# Design review: a minibinder for Bacillales NrdI

The target is the protein NrdI from Bacillales.

Target sequence: MVKLLTVYDSLTGNVQRFVDKLDMKSIKITPDLIVHEPFVLITYTTGFGEVPKSVDRFLSLNNKNIKGVIGSGNMNWGKFFCGAAETISKQYEVPLLHKFELSGNKKDVEKIKQEALNIV

Starting binder sequence: GVFEEIFSLLKKLKTDSQFDKITSLLEKNKKELKKNPEIIRRFLSALRSAKDVNEKHKKVFISYFEQELIIIANN

Modelled complex:
């Protein structure tokens, strides 16, 4: 099975804790990161449904290889829940693979591993 | 100015129309707001002490302002 790269960023630790549970090849966004292979993105949401600046910058440099997006959020945000992932899916015409709350649970991990098999 | 208007609206937050007005004002002024974490702390204090307001809307704005303070601190 080809291992699919997961690219992510985390603000409050929720995405980081999820990625640690996911146990897949992963890399955290840095300002100059360039990715030369297919990947899925895991992102949180800022503002009122906005894409984090770090994620937006990364995608401006790396949009050729994105194969899907996953959102982490908090239901307290109401209609803005996982709005960054929604926006990215529309902007880059990639599937929104999954949305999960906070650091996610076992079902969220299983769903993403299943979706990763469909991408390769 | 506009931050005093937002402060006033947050204290009487009940309707969806009031919610939408506040989000619009915050988005229009987000650059200046990010330069002023003291104003953000005042907004949080007002929200946390507010009574007889829509609790769902209150939670959204508390989450927003808390996140903004974290972002500012990480810069």
């Amino acid at each position: 099975m080809v291992k699919l790269l997961t690219v992510y960023d985390s603000l409050t630790g929720n995405v980081q804790r999820f990625v640690d549970k996911l146990d897949m090849k992963s890399i955290k966004i840095t300002p100059d990161l360039i990715v030369h292979e297919p990947f899925v993105l895991i992102t949180y949401t800022t503002g009122f449904g906005e894409v984090p600046k770090s994620v937006d910058r990364f995608l401006s440099l790396n949009n050729k290889n994105i194969k899907g997006v996953i959102g982490s959020g908090n239901m307290n945000w109401g209609k803005f829940f996982c709005g960054a992932a929604e926006t990215i899916s529309k902007q880059y015409e990639v599937p929104l693979l999954h949305k999960f709350e906070l650091s996610g649970n076992k079902k969220d991990v299983e769903k993403i591993k299943q979706e990763a098999l469909n991408i390769v | 100015g506009v931050f005093e208007e937002i402060f006033s609206l947050l204290k009487k937050l009940k309707t969806d129309s009031q919610f939408d007005k506040i989000t619009s004002l915050l988005e229009k002024n987000k650059k200046e707001l990010k330069k002023n974490p003291e104003i953000i702390r005042r907004f949080l204090s007002a929200l946390r002490s507010a009574k007889d307001v829509n609790e769902k809307h209150k939670k959204v704005f508390i989450s927003y302002f808390e996140q903004e303070l974290i972002i500012i601190a990480n810069n």

Nothing here was measured: every structure and every effect on binding is a computed prediction.

## F61R

According to the prediction, F61R makes the binder far worse at holding the target. Phe61, on the binder's fourth helix, rests against Phe48 in a target loop. With arginine there, no reliable binding arrangement emerges, probably because a flexible, charged side chain is a poor substitute for a ring in this nonpolar contact. The starting design stays.

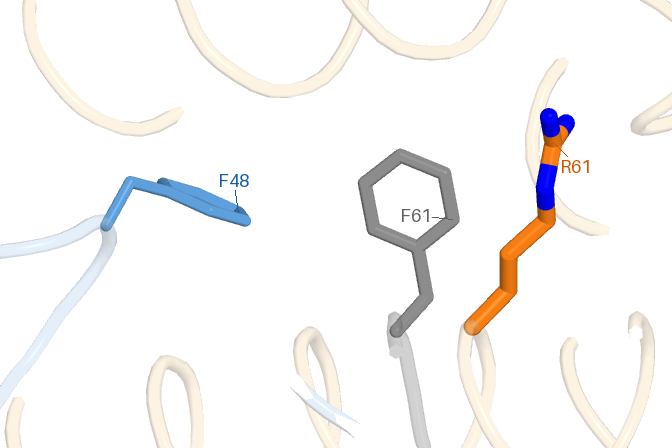
F61R laid onto the earlier design's pose near target Phe48, with the old side chain in gray, the new one in orange and target residues in blue. These views use one predicted model apiece and draw its polar contacts as dashes; only those that persist from model to model count as bonds in the text.

## Q67N

For Q67N, the predicted direction of binding is downward. Gln67, also on the fourth helix, touches target Leu11 and hydrogen-bonds to the backbone of target Thr45. Asparagine keeps the amide but is one carbon shorter, so it may fail to reach that backbone. The variant's placement is too uncertain to confirm this, and Gln67 is kept.

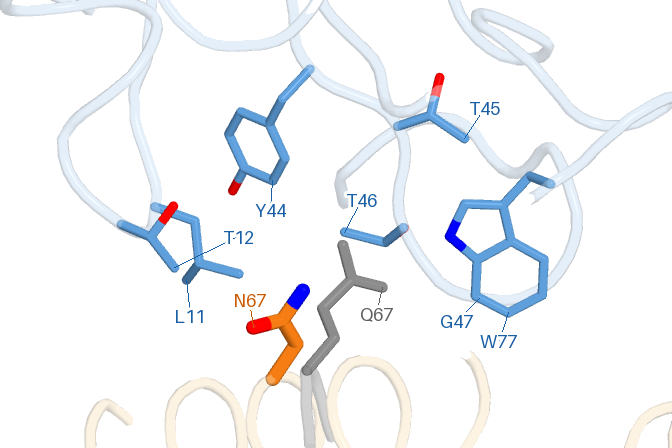
Q67N with target Leu11, Thr45, Thr46, Gly47 and Trp77.

## E27K

If you make E27K, predicted binding goes up. Glu27, on the binder's second helix, sits close to the like charge of target Glu50. Lys27 removes that pairing and lies against target Phe48, without forming a salt bridge to Glu50. Elsewhere, binder Lys59, Val60 and Gln67 gain contacts with target Asn76, Phe80 and Trp77, respectively. Relief of repulsion plausibly lets the binder settle closer. This candidate becomes the best design so far.

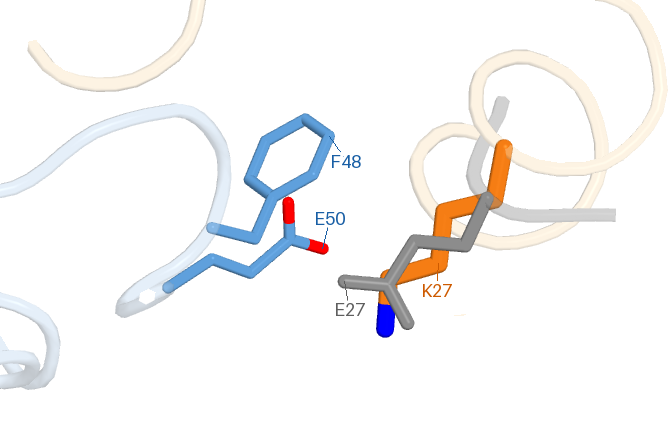
E27K with target Phe48 and Glu50.

## V60F

Under V60F, the modelled affinity hardly moves from that of the E27K design. Val60, on the fourth helix, touches target Trp77 and Phe80, and phenylalanine reaches Phe48 as well. Binder Ser63 trades its packing against Trp77 for a hydrogen bond to it, while binder Phe61 loses Phe48 and binder Tyr64 loses Trp77. The larger ring seems to gain contact at its neighbours' expense. Val60 stays.

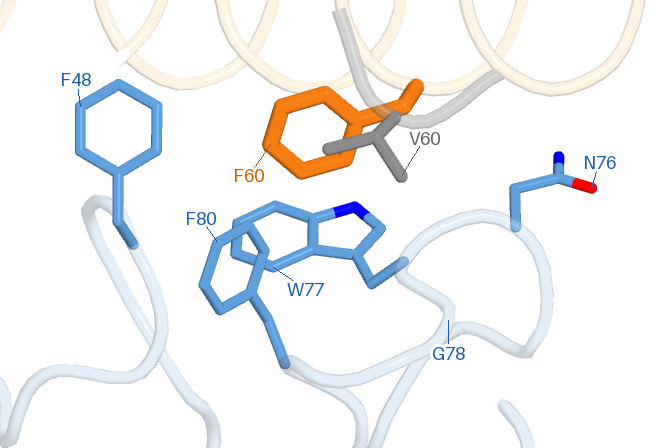
V60F with target Phe48, Trp77 and Phe80.

## V60E

With V60E, predicted affinity for the target worsens sharply. The nonpolar valine beside target Trp77 and Phe80 becomes a carboxylate, and the binder no longer finds a dependable position. Burying a charge among aromatic rings means stripping away its water with little in return, which likely explains the loss. The mutation is dropped.

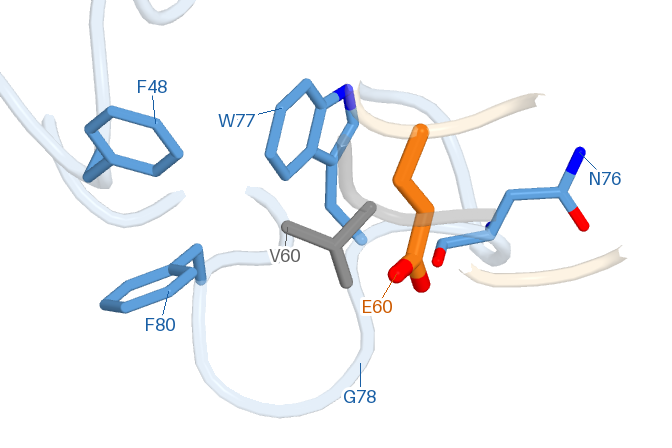
V60E with target Phe48, Asn76, Trp77 and Phe80.

## L26F

The prediction has L26F making the binder worse at holding the target. On the second helix, both the old leucine and the new phenylalanine touch target Phe48. Binder Val60 gains contact with Phe48, while binder Lys59 loses target Asn76. The bulkier ring may shift how the helices sit, although the contacts do not clearly explain the decline. Leu26 stays.

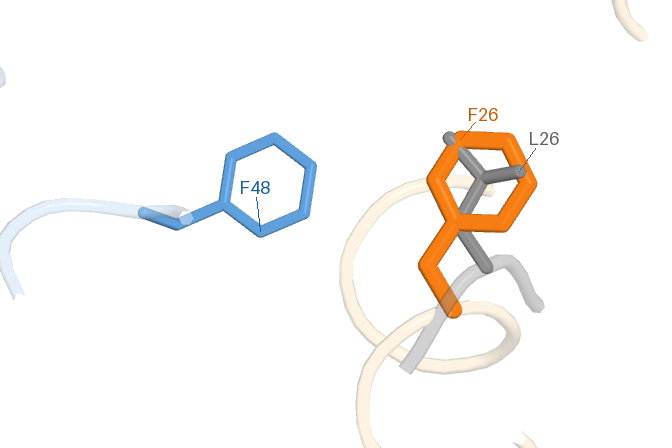
L26F beside target Phe48.

## Y64R

Y64R sends predicted binding steeply downward. Tyr64, on the fourth helix, lies against target Gly47, Phe48 and Trp77, linking a loop to a helical part of the target. The arginine variant has no trustworthy docked structure. Arginine can stack on aromatic rings, but here it apparently cannot replace tyrosine's broad, rigid face. The E27K design remains the best so far.

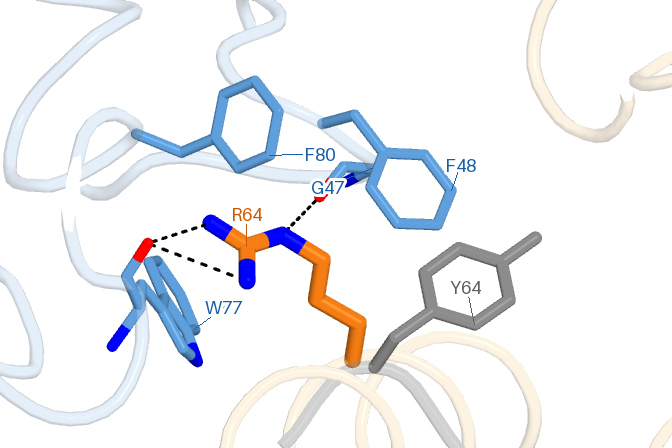
Y64R with target Gly47, Phe48, Trp77 and Phe80.

## Q67V

Make Q67V, and computed binding drops a long way. In the best design so far, Gln67 touches target Leu11, Thr46 and Trp77 and hydrogen-bonds to the backbone at Thr45 and Gly47. Valine is short and has no side-chain group for such bonds, and the resulting complex is poorly defined. Together with Q67N, this suggests that the site needs both an amide and the length to deliver it. Gln67 stays.

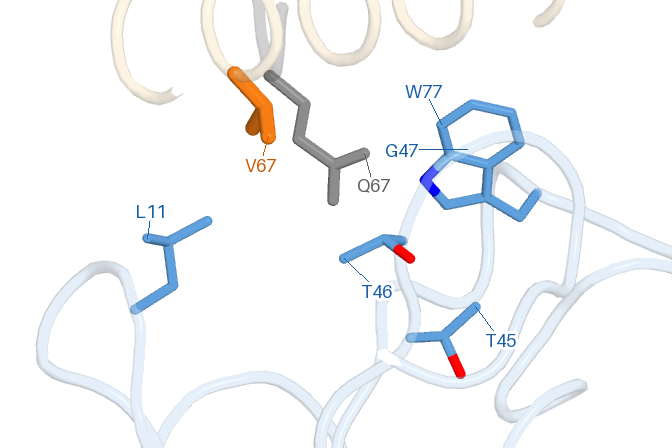
Q67V with target Leu11, Thr45, Thr46, Gly47 and Trp77.

## V60T

Under V60T, predicted affinity moves downward. Threonine is about the size of valine, with a hydroxyl replacing a methyl. It keeps target Trp77 and hydrogen-bonds to the backbone of target Asn76, but gives up Phe80, and binder Lys59 loses Asn76. The new bond does not appear to repay those losses. With phenylalanine tolerated and glutamate costly, position 60 seems more sensitive to polarity than to size. Valine is retained.

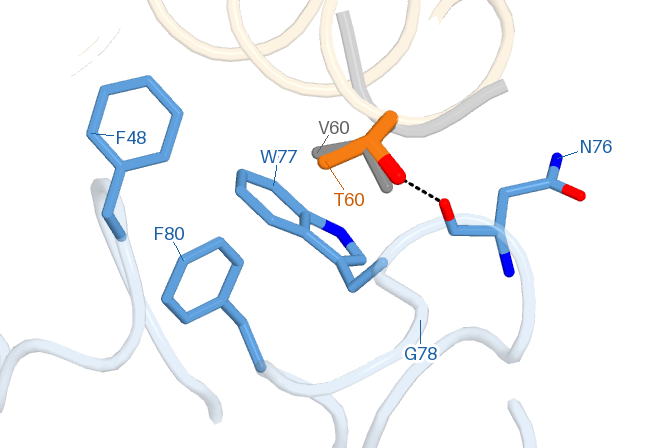
V60T with target Asn76, Trp77 and Phe80.

## S63L

With S63L, predicted affinity improves. Ser63, on the fourth helix, touches only target Trp77, whereas leucine covers both Trp77 and Asn76. The gain comes even though binder Asp20 loses a salt bridge to target Lys79 and binder Gln67 loses contact with Trp77. A larger nonpolar side chain probably fills space that serine leaves open, and leucine also favors a helix. The best design so far now carries E27K and S63L.

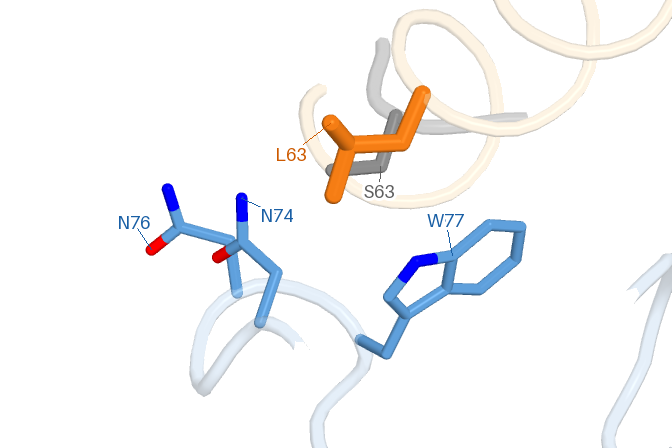
S63L with target Asn74, Asn76 and Trp77.

## F61Y

According to the prediction, F61Y leaves the binder's hold on the target about the same. Tyrosine preserves the ring contact with target Phe48, and the salt bridge from binder Asp20 to target Lys79 returns without a clear benefit. Set beside F61R, this suggests that position 61 depends on its ring and can accommodate an added hydroxyl. Phe61 stays.

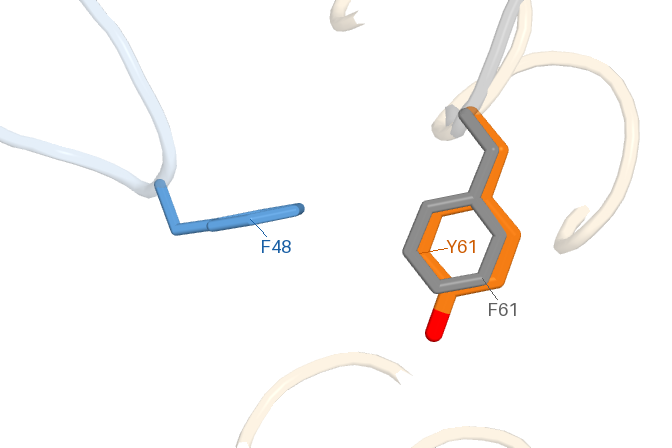
F61Y beside target Phe48.

## Y64M

For Y64M, modelled binding heads far downward. Methionine replaces the ring lying against target Gly47, Phe48 and Trp77 with a slim, flexible chain, and the binder cannot be placed with any certainty. Since methionine is uncharged, the earlier loss with arginine is unlikely to reflect charge alone. Tyr64 is kept.

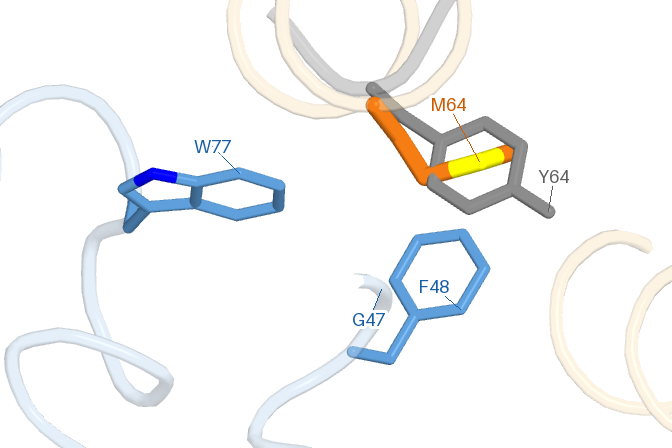
Y64M with target Gly47, Phe48 and Trp77.

## Y64L

If you make Y64L, expected binding falls heavily. Leucine still touches target Gly47, Phe48 and Trp77, although binder Leu26 loses Phe48. Keeping the same partners at position 64 is therefore not enough. Arginine, methionine and leucine all lack a flat aromatic ring, which is the likeliest common cause, though they also lack tyrosine's hydroxyl and these candidates do not separate the two. Tyr64 stays.

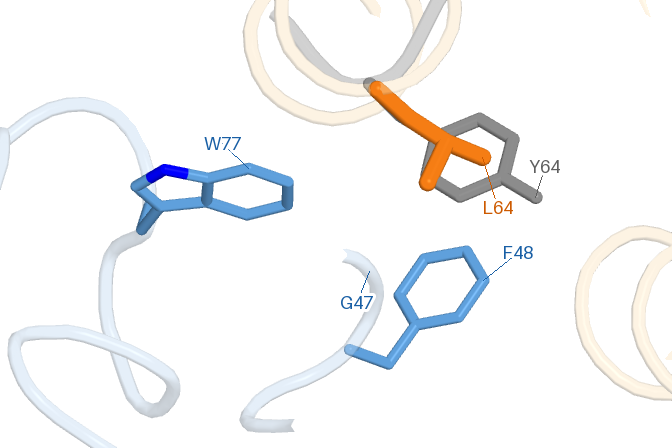
Y64L with target Gly47, Phe48 and Trp77.

## I71L

Under I71L, computed affinity is essentially unchanged. Ile71, near the end of the fourth helix, meets Leu11 in a target loop, and leucine does the same. The side chains match in size and differ in branching, to which this contact seems indifferent. The mutation is not carried forward.

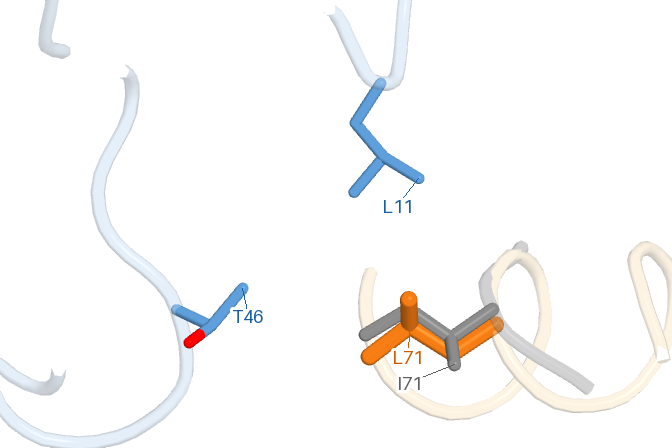
I71L with target Leu11 and Thr46.

## T23I

With T23I, predicted affinity for the target rises. Thr23, on the second helix, touches target Phe48, and isoleucine keeps that contact while extending to target Phe80. It retains threonine's branching but replaces the hydroxyl with a longer hydrocarbon arm, which likely suits the two rings better. T23I joins E27K and S63L in the best design so far.

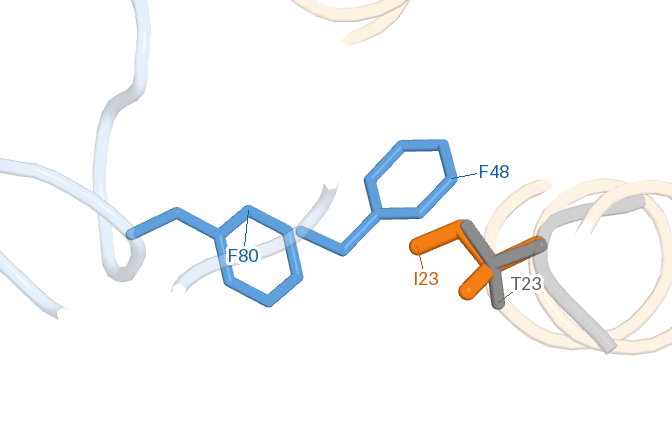
T23I with target Phe48 and Phe80.

## I71L with T23I present

According to the prediction, I71L makes this updated binder no better or worse at holding the target. Leucine again takes over isoleucine's contact with target Leu11, with no change in partners. The agreement across both backgrounds suggests that either side chain serves here. Ile71 stays.

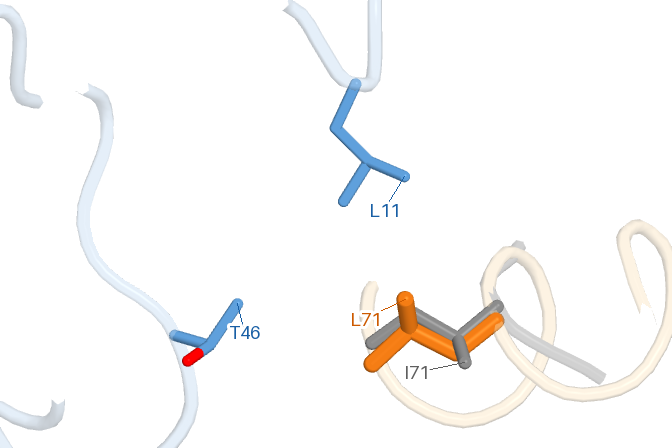
I71L in the T23I-containing design, with target Leu11 and Thr46.

## The resulting design

The best design overall carries T23I, E27K and S63L. It is predicted to bind far better than the starting design, and its modelled interface is well defined.

Final binder sequence: GVFEEIFSLLKKLKTDSQFDKIISLLKKNKKELKKNPEIIRRFLSALRSAKDVNEKHKKVFILYFEQELIIIANN

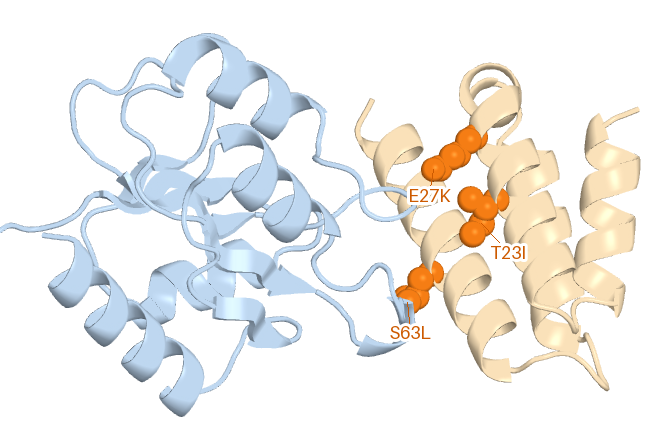
The whole final complex, with the target in pale blue, the binder in pale orange and the side chains changed by T23I, E27K and S63L as orange spheres.

## What this target wants

The predictions favor nonpolar coverage of the target's Phe48, Trp77 and Phe80 by the binder's second and fourth helices. On the binder, they favor tyrosine at 64, phenylalanine or tyrosine at 61, and a nonpolar residue at 60, where valine is sufficient. Isoleucine at 23 links target Phe48 and Phe80, leucine at 63 covers target Asn74, Asn76 and Trp77, and leucine is preferred to phenylalanine at 26. Either isoleucine or leucine at 71 suits target Leu11.

The key polar residue appears to be binder Gln67, whose amide reaches the target backbone at Thr45 and Gly47. Near target Glu50, the predictions favor lysine over glutamate at binder position 27. The final design also has salt bridges from binder Lys30 to target Glu50 and from binder Asp20 to target Lys79, though neither binder residue was mutated to test its worth.

The predictions argue against polar or charged side chains at 60, arginine at 61, nonaromatic replacements at 64 and shorter side chains at 67. They also give no automatic reward for an added hydrogen bond or a bigger ring when existing contacts are lost in exchange.